# Side-chain substitutions in a minibinder against a BrnT family toxin

Arginine was the signature residue of the site on this BrnT family toxin, recurring in strand, loop and helix around a hydrophobic patch of β-sheet. The binder was a helical miniprotein of 88 residues. Every structure described here, like every gain, loss or lack of change in binding, was computed rather than measured.

Target sequence: MKIKRFDWDNTNIEHIARHNVTPDEAEEAFIDALFRKGRDRRLLVYGVTDAGRYLLVVVILKPDGVARVITARDMSRSERRYYLREKGVW

Starting binder sequence: MSEKFEKLLERFMYMLEDNEEEVIKILKKEGFEVEGSVPVLVAVEDLKIGKKIIKILKKNYKKLKKNKEVLKLLNDLEKEIEKEEKEQ

Backbone model:
């Protein structure tokens, strides 16, 4: 999965700020992420930020490699367990 | 998926987050296994499951914050899901 750029505006920036997530942190989560592809262009991104935060990022993929972040937050305990299992880090 | 549908799904996600506890209660009562808003958004990706979830939320809209706005959102989303079904 290659993202060429992220579609940020005040709406989604302010929304993820409610979970104490910055745009930079949400983008970091994509680097070595576990992806779950939804129907059409929806994507779940399980990733870890440079600082070690376990994030779940929900995106809509647009044409030309553009990702629009809908929300981003810390993983729940069960989501982190799923991520670690899938990554083979038991 | 149309641009209109994308915007409705984004608004739907925001509504789910604003009402997370109540949505979880409503959907668990109907037999869905949910632990937050993200599984609900993913479930709506299946158009048949999405229609069911939307109808359940419409029946319970008065329990949700800004419930009149939520009802309109759910009605609009239902219409767009029906359009997507006909195109597939």
């Amino acid at each position: 999965m290659k993202i060429k750029r992220f579609d940020w505006d005040n709406t989604n920036i302010e929304h993820i700020a409610r979970h104490n997530v910055t745009p930079d942190e949400a983008e970091e989560a994509f680097i070595d992420a576990l992806f779950r592809k939804g129907r059409d262009r929806r994507l779940l991104v399980y990733g870890v930020t440079d600082a070690g935060r376990y994030l779940l990022v929900v995106v809509i993929l647009k044409p030309d490699g553009v990702a629009r972040v809908i929300t981003a937050r810390d993983m729940s305990r069960s989501e982190r367990r799923y991520y670690l299992r899938e990554k083979g880090v038991w | 998926m149309s641009e209109k549908f994308e915007k409705l799904l984004e608004r739907f996600m925001y509504m789910l987050e604003d009402n997370e506890e109540e949505v979880i209660k409503i959907l668990k009562k109907e037999g869905f296994e949910v632990e937050g808003s993200v599984p609900v958004l993913v479930a709506v990706e299946d158009l048949k499951i999405g229609k069911k979830i939307i109808k359940i939320l419409k029946k319970n809209y008065k329990k949700l914050k800004k419930n009149k706005e939520v009802l309109k959102l759910l009605n609009d989303l239902e219409k767009e899901i029906e359009k997507e079904e006909k195109e597939q």

In the starting model, Glu6, Glu10 and Asp18 of binder helix 1 formed salt bridges with target Arg41, Arg68 and Arg18, respectively. Binder Met13 lay against target Ile70 and Thr71, while helix 2 covered target Leu44, Leu56 and Val58. Each variant was made from the best design at that point, termed the current lead, and all substitutions were in the binder.

## Helix 2 and the target sheet

With p.Val40Thr, binding was expected to stay about level with the starting design, which remained the lead. Val40 in helix 2 had no stable contact, and the similarly sized but more polar threonine only grazed target Leu44, Leu56, Arg73 and Glu79. The binder shifted, gaining some contacts and losing others.

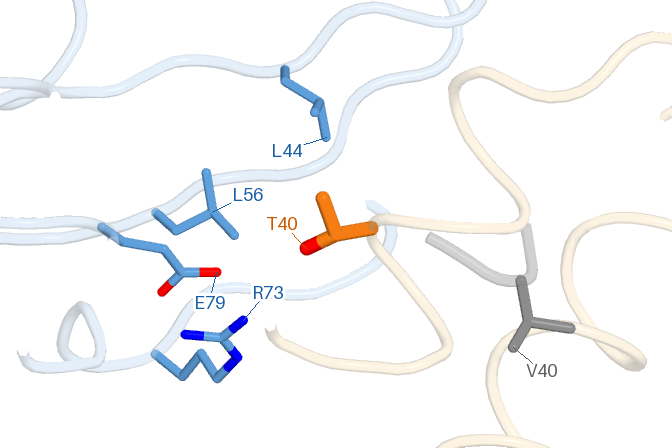
The p.Val40Thr site, with the old binder laid onto the new pose, the old side chain gray, the new one orange, and target Leu44, Leu56, Arg73 and Glu79 blue. The close-ups each come from a single predicted structure, whose polar contacts are dashed; the description keeps to bonds found in a majority of the models.

For p.Pro39Gln, predicted binding improved greatly, and the variant became the current lead. Neither residue made steady contact with the target, but the backbone of nearby binder Leu41 gained a hydrogen bond to target Arg42. Removing the constraint of proline may have let helix 2 settle more favorably.

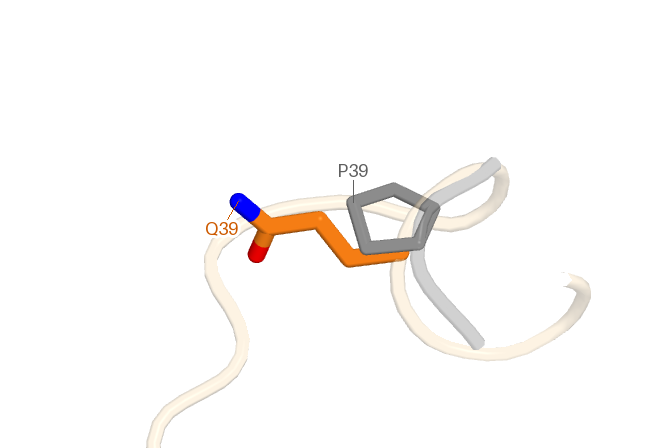
The p.Pro39Gln site, with no target residue close enough to be drawn.

The p.Leu41Ile variant was predicted to bind far more weakly than the current lead and was discarded. Leu41 had bonded to target Arg42 through its backbone, whereas isoleucine yielded no reliable model of the complex. Branching next to the main chain may have disturbed the local conformation.

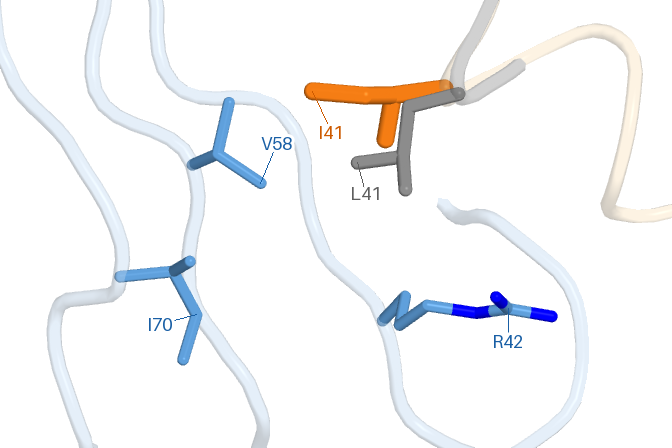
The p.Leu41Ile site with target Arg42, Val58 and Ile70.

## Helices 1 and 2 and the outlying positions

When p.Tyr14Asp and p.Val44Glu were combined, binding was expected to fall sharply, and the lead was retained. Tyr14 in helix 1 had rested against target Thr11 and His15, while Val44 in helix 2 had brushed target Arg42. The variant could not be placed with confidence, and lost aromatic packing could not be separated from the added negative charges.

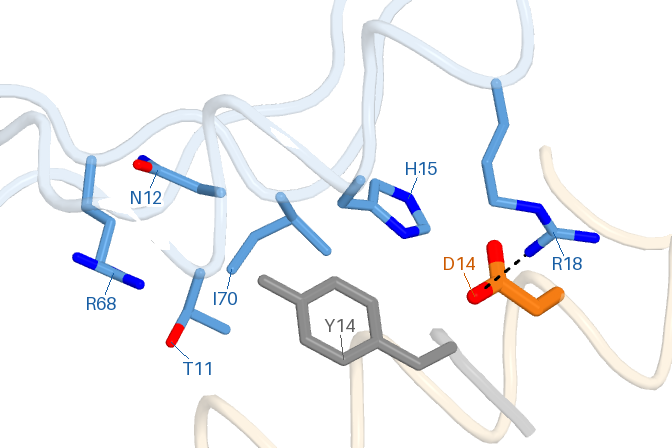
The p.Tyr14Asp site with target Thr11, Asn12, His15, Arg18, Arg68 and Ile70.

For p.Glu10Met with p.Val42Lys, predicted binding deteriorated severely, and neither was kept. Binder Glu10 had paired with target Arg68 and lain against Ile70, while binder Val42 had lightly touched target Leu44. No dependable pose emerged. Losing the salt bridge or bringing a charge near the hydrophobic patch could each have contributed.

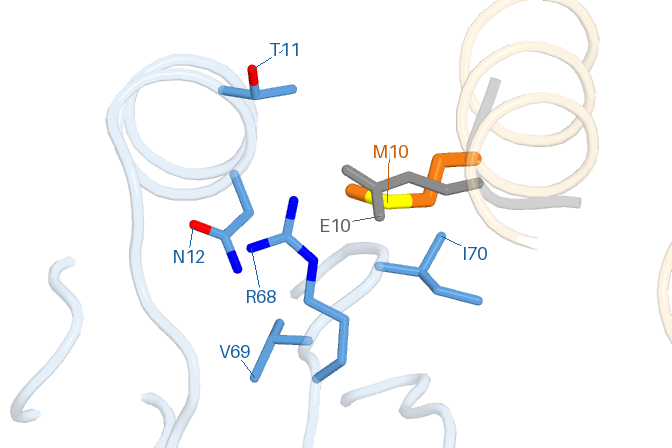
The p.Glu10Met site with target Thr11, Asn12, Arg68, Val69 and Ile70.

The p.Leu41Lys variant was modelled as binding less strongly than the current lead and was set aside. Lysine made no stable contact, the backbone bond to target Arg42 disappeared, and the binder shifted, with its Val38 leaving target Leu44. Since isoleucine had also fared poorly, leucine may have been particularly suited to holding this segment in position.

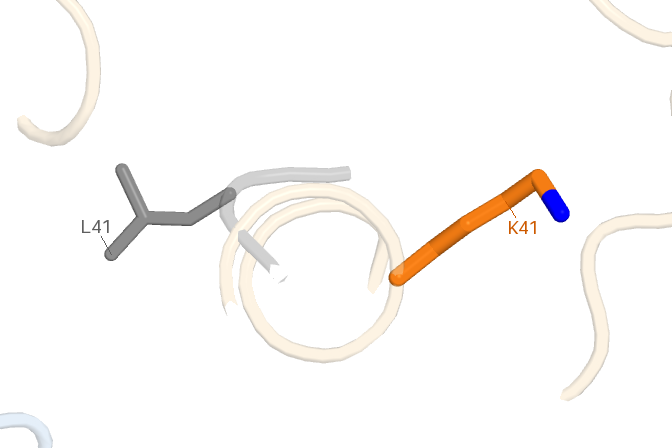
The p.Leu41Lys site, with the old binder laid onto the new pose and no target residue near enough to draw.

With p.Met1Leu and p.Glu10Leu together, binding was expected to drop far below that of the current lead, which stood. The binder's N-terminal Met1 had leaned on target Asp40, and its Glu10 had paired with target Arg68. Leucine could not replace that charge, but without a trustworthy pose the role of each substitution remained open.

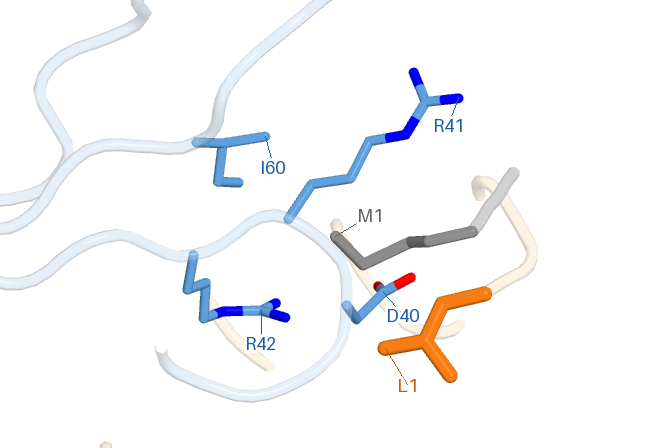
The p.Met1Leu site with target Asp40, Arg41, Arg42 and Ile60.

For p.Tyr14Thr with p.Glu35Arg, computed binding declined, and the pair was dropped. Binder Thr14 still touched target His15 and added a hydrogen bond to it, but lost tyrosine's contact with target Thr11. Binder loop residue 35 only skimmed target Ser78 with either charge. The smaller side chain at position 14 offered a plausible, though unisolated, explanation.

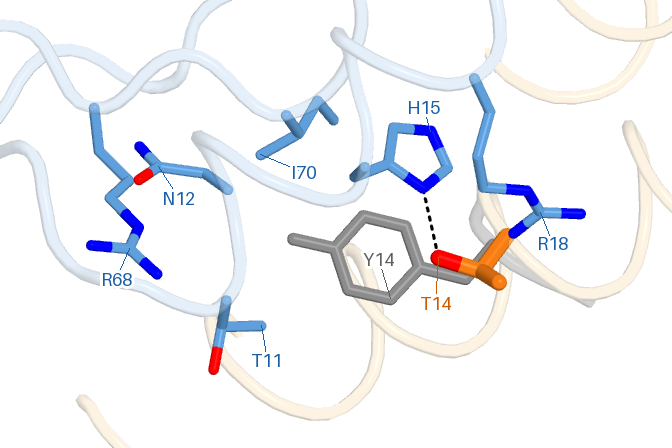
The p.Tyr14Thr site with target Thr11, Asn12, His15, Arg18, Arg68 and Ile70.

The variant carrying p.Glu10Leu and p.Glu84Leu was predicted to bind much less strongly and did not replace the lead. No reliable complex was obtained. Glu84 in binder helix 4 had lacked a steady target contact, so suspicion fell mainly on the lost salt bridge between binder Glu10 and target Arg68.

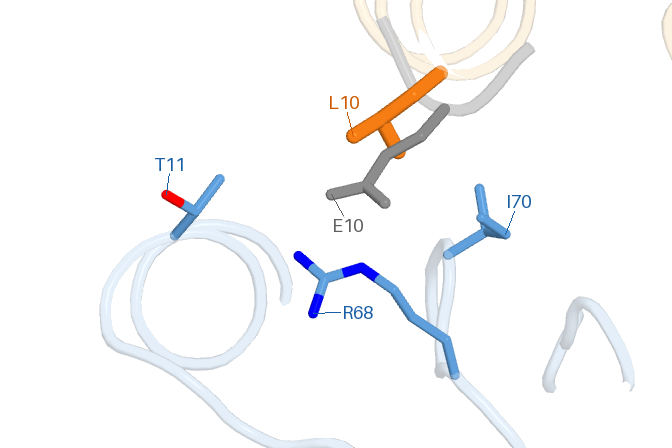
The p.Glu10Leu site with target Thr11, Arg68 and Ile70.

## The edge of the sheet and the binder scaffold

Once p.Glu45Phe and p.Leu47Pro were introduced, binding was expected to increase, and this variant became the current lead. Binder loop residue Glu45 had contacted target Gly38 and formed a salt bridge with Arg42; phenylalanine instead lay against target Leu43. In helix 3, proline gave up leucine's marginal contact with target Arg39. Elsewhere, binder Tyr14 gained a hydrogen bond to the backbone of target Ile70, and binder Leu41 lost its bond to target Arg42. New hydrophobic packing, a stiffer backbone or both may have outweighed the losses.

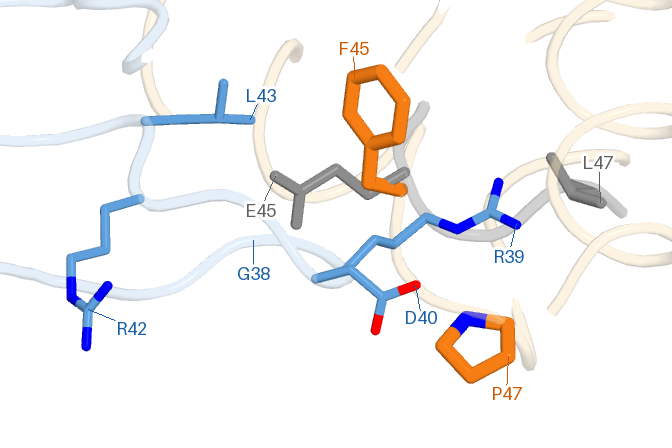
The p.Glu45Phe and p.Leu47Pro sites with target Gly38, Arg39, Asp40, Arg42 and Leu43.

For p.Glu21Lys with p.Val40Thr, predicted binding improved, and both were carried forward. Neither position, in helices 1 and 2 respectively, held a steady target contact before or after. The pose shifted, bringing binder Leu9 against target Arg42, Met13 against target Val58, and Ser37 into a hydrogen bond with target Arg73, while binder Tyr14 left target Ile70. Thr40 had been neutral alone, but in an earlier background, so the gain could not be assigned to Lys21.

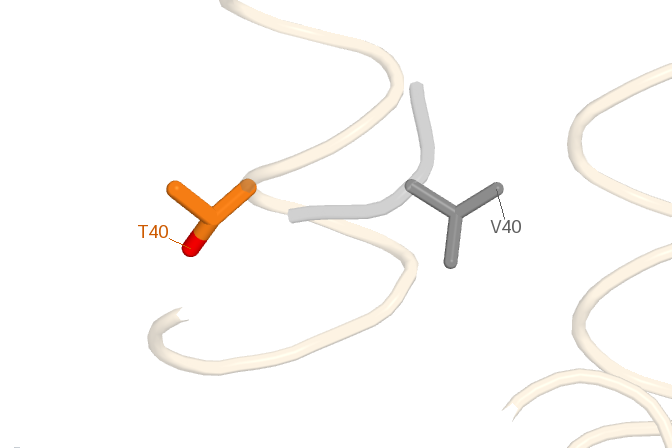
The p.Val40Thr site, with the old binder laid onto the new pose and no target residue within drawing range.

The p.Tyr61Arg variant was predicted to bind more strongly than the current lead and replaced it. Neither the aromatic nor the cationic side chain at this helix 3 position engaged the target steadily, so the contacts did not explain the gain.

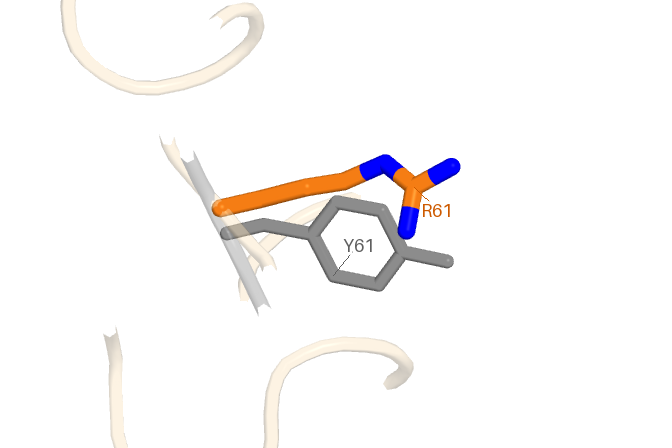
The p.Tyr61Arg site, with no target residue close enough to appear.

With p.Ala43Gln, binding was expected to decrease steeply, and alanine was retained. Ala43 in helix 2 had shared a main-chain hydrogen bond with target Arg39 and nestled against target Leu44. Glutamine kept neither interaction, suggesting that a small side chain had allowed the two backbones to approach.

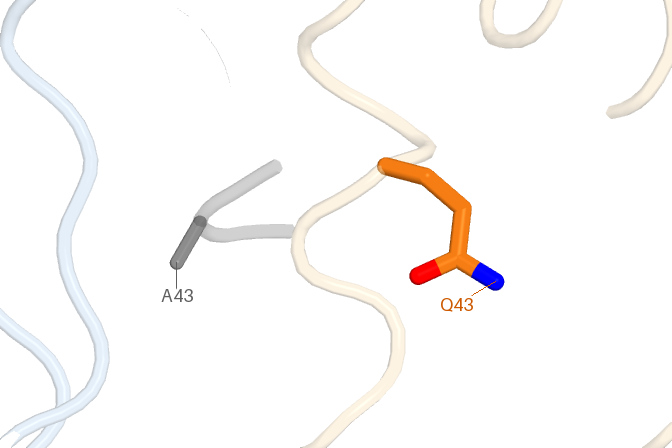
The p.Ala43Gln site, with the old binder laid onto the new pose and no target residue near enough to show.

## The polar rim of the site

For p.Glu6Phe with p.Glu17Arg, predicted binding deteriorated greatly, leaving the lead unchanged. In helix 1, Glu6 had paired with target Arg41 and touched Ile60, while Glu17 had hydrogen-bonded to target His15, His19 and Thr71. The variant had no credible pose. Both substitutions removed a carboxylate facing a basic surface, and either could have been responsible.

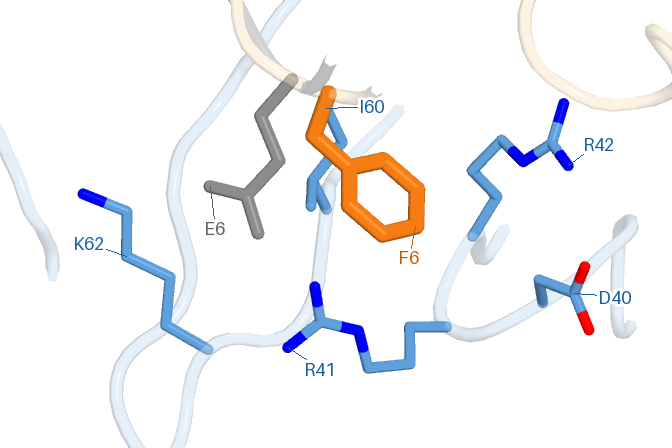
The p.Glu6Phe site with target Asp40, Arg41, Arg42, Ile60 and Lys62.

The variant combining p.Glu6Asp and p.Glu10Ala was modelled as binding far more weakly and was rejected. Binder Asp6 preserved the contacts with target Arg41 and Ile60, whereas Ala10 lost the salt bridge to target Arg68 and scarcely reached Ile70. This pointed to position 10, although a cost from shortening residue 6 was not excluded.

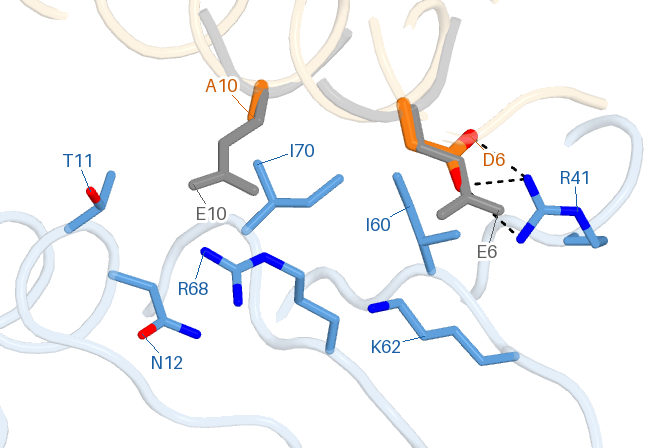
The p.Glu6Asp and p.Glu10Ala sites with target residues including Arg41, Ile60, Arg68 and Ile70.

With p.Gln39Asp, binding was expected to fall far below that of the current lead, so glutamine stayed. By this stage binder Gln39 lay against target Thr71 and Arg73 and hydrogen-bonded to the latter. Aspartate kept the packing and formed a salt bridge with Arg73, while binder Met13 lost contact with target Val58. The cost of desolvating a short, charged side chain may have exceeded the benefit of the ion pair.

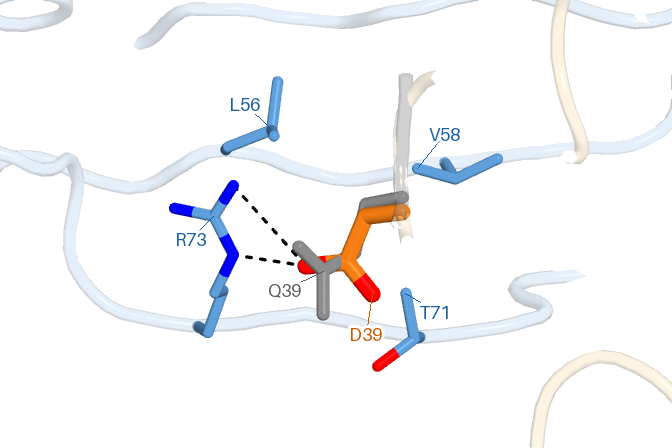
The p.Gln39Asp site with target Leu56, Val58, Thr71 and Arg73.

For p.Glu10Leu alone, computed binding worsened sharply, and the lead was kept. Leucine still rested on target Ile70 but could not pair with Arg68. Binder Glu6 gained salt bridges to target Arg68 and Lys62, at the price of approaching the like-charged target Asp7. This single substitution supported the inference that the carboxylate at position 10 mattered, consistent with the variants containing methionine or alanine there.

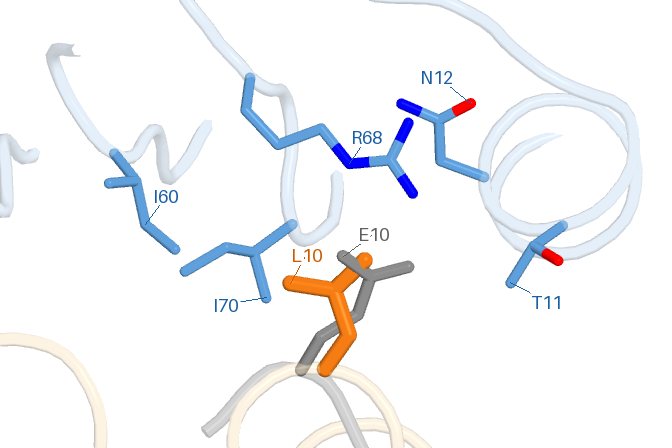
The p.Glu10Leu site with target Thr11, Asn12, Ile60, Arg68 and Ile70.

## The interface as a whole

The best design carried p.Glu21Lys, p.Pro39Gln, p.Val40Thr, p.Glu45Phe, p.Leu47Pro and p.Tyr61Arg. It was predicted to bind far better than the starting design, with a confidently modelled interface.

Final binder sequence: MSEKFEKLLERFMYMLEDNEKEVIKILKKEGFEVEGSVQTLVAVFDPKIGKKIIKILKKNRKKLKKNKEVLKLLNDLEKEIEKEEKEQ

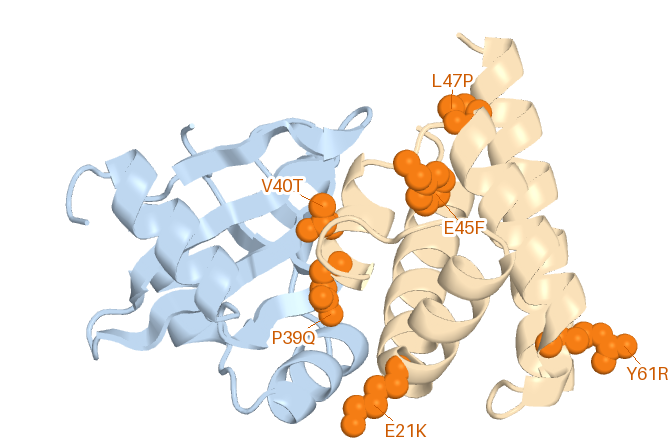
The final complex, with the target pale blue, the binder pale orange and side chains that differ from the start as orange spheres.

The predictions favored an acidic face on binder helix 1, most clearly glutamate at position 10 opposite target Arg68. Binder Glu6, Glu17 and Asp18 complemented the target's other arginines and its histidines, although their individual contributions were not isolated. Between them, Leu9 and Met13 supplied hydrophobic packing on the sheet, and the aromatic Tyr14 covered target Thr11 and His15.

Along binder helix 2, the models preferred neutral glutamine at 39, leucine at 41 and a small alanine at 43, with the backbone of residues 42, 43 and 45 bonding to target Arg39 or Arg42. Phe45 with Pro47, and Lys21 with Thr40, were favored as pairs, and Arg61 without an evident contact. The predictions argued against removing the charge at 10, enlarging residue 43, or assuming that every target arginine called for an acidic partner.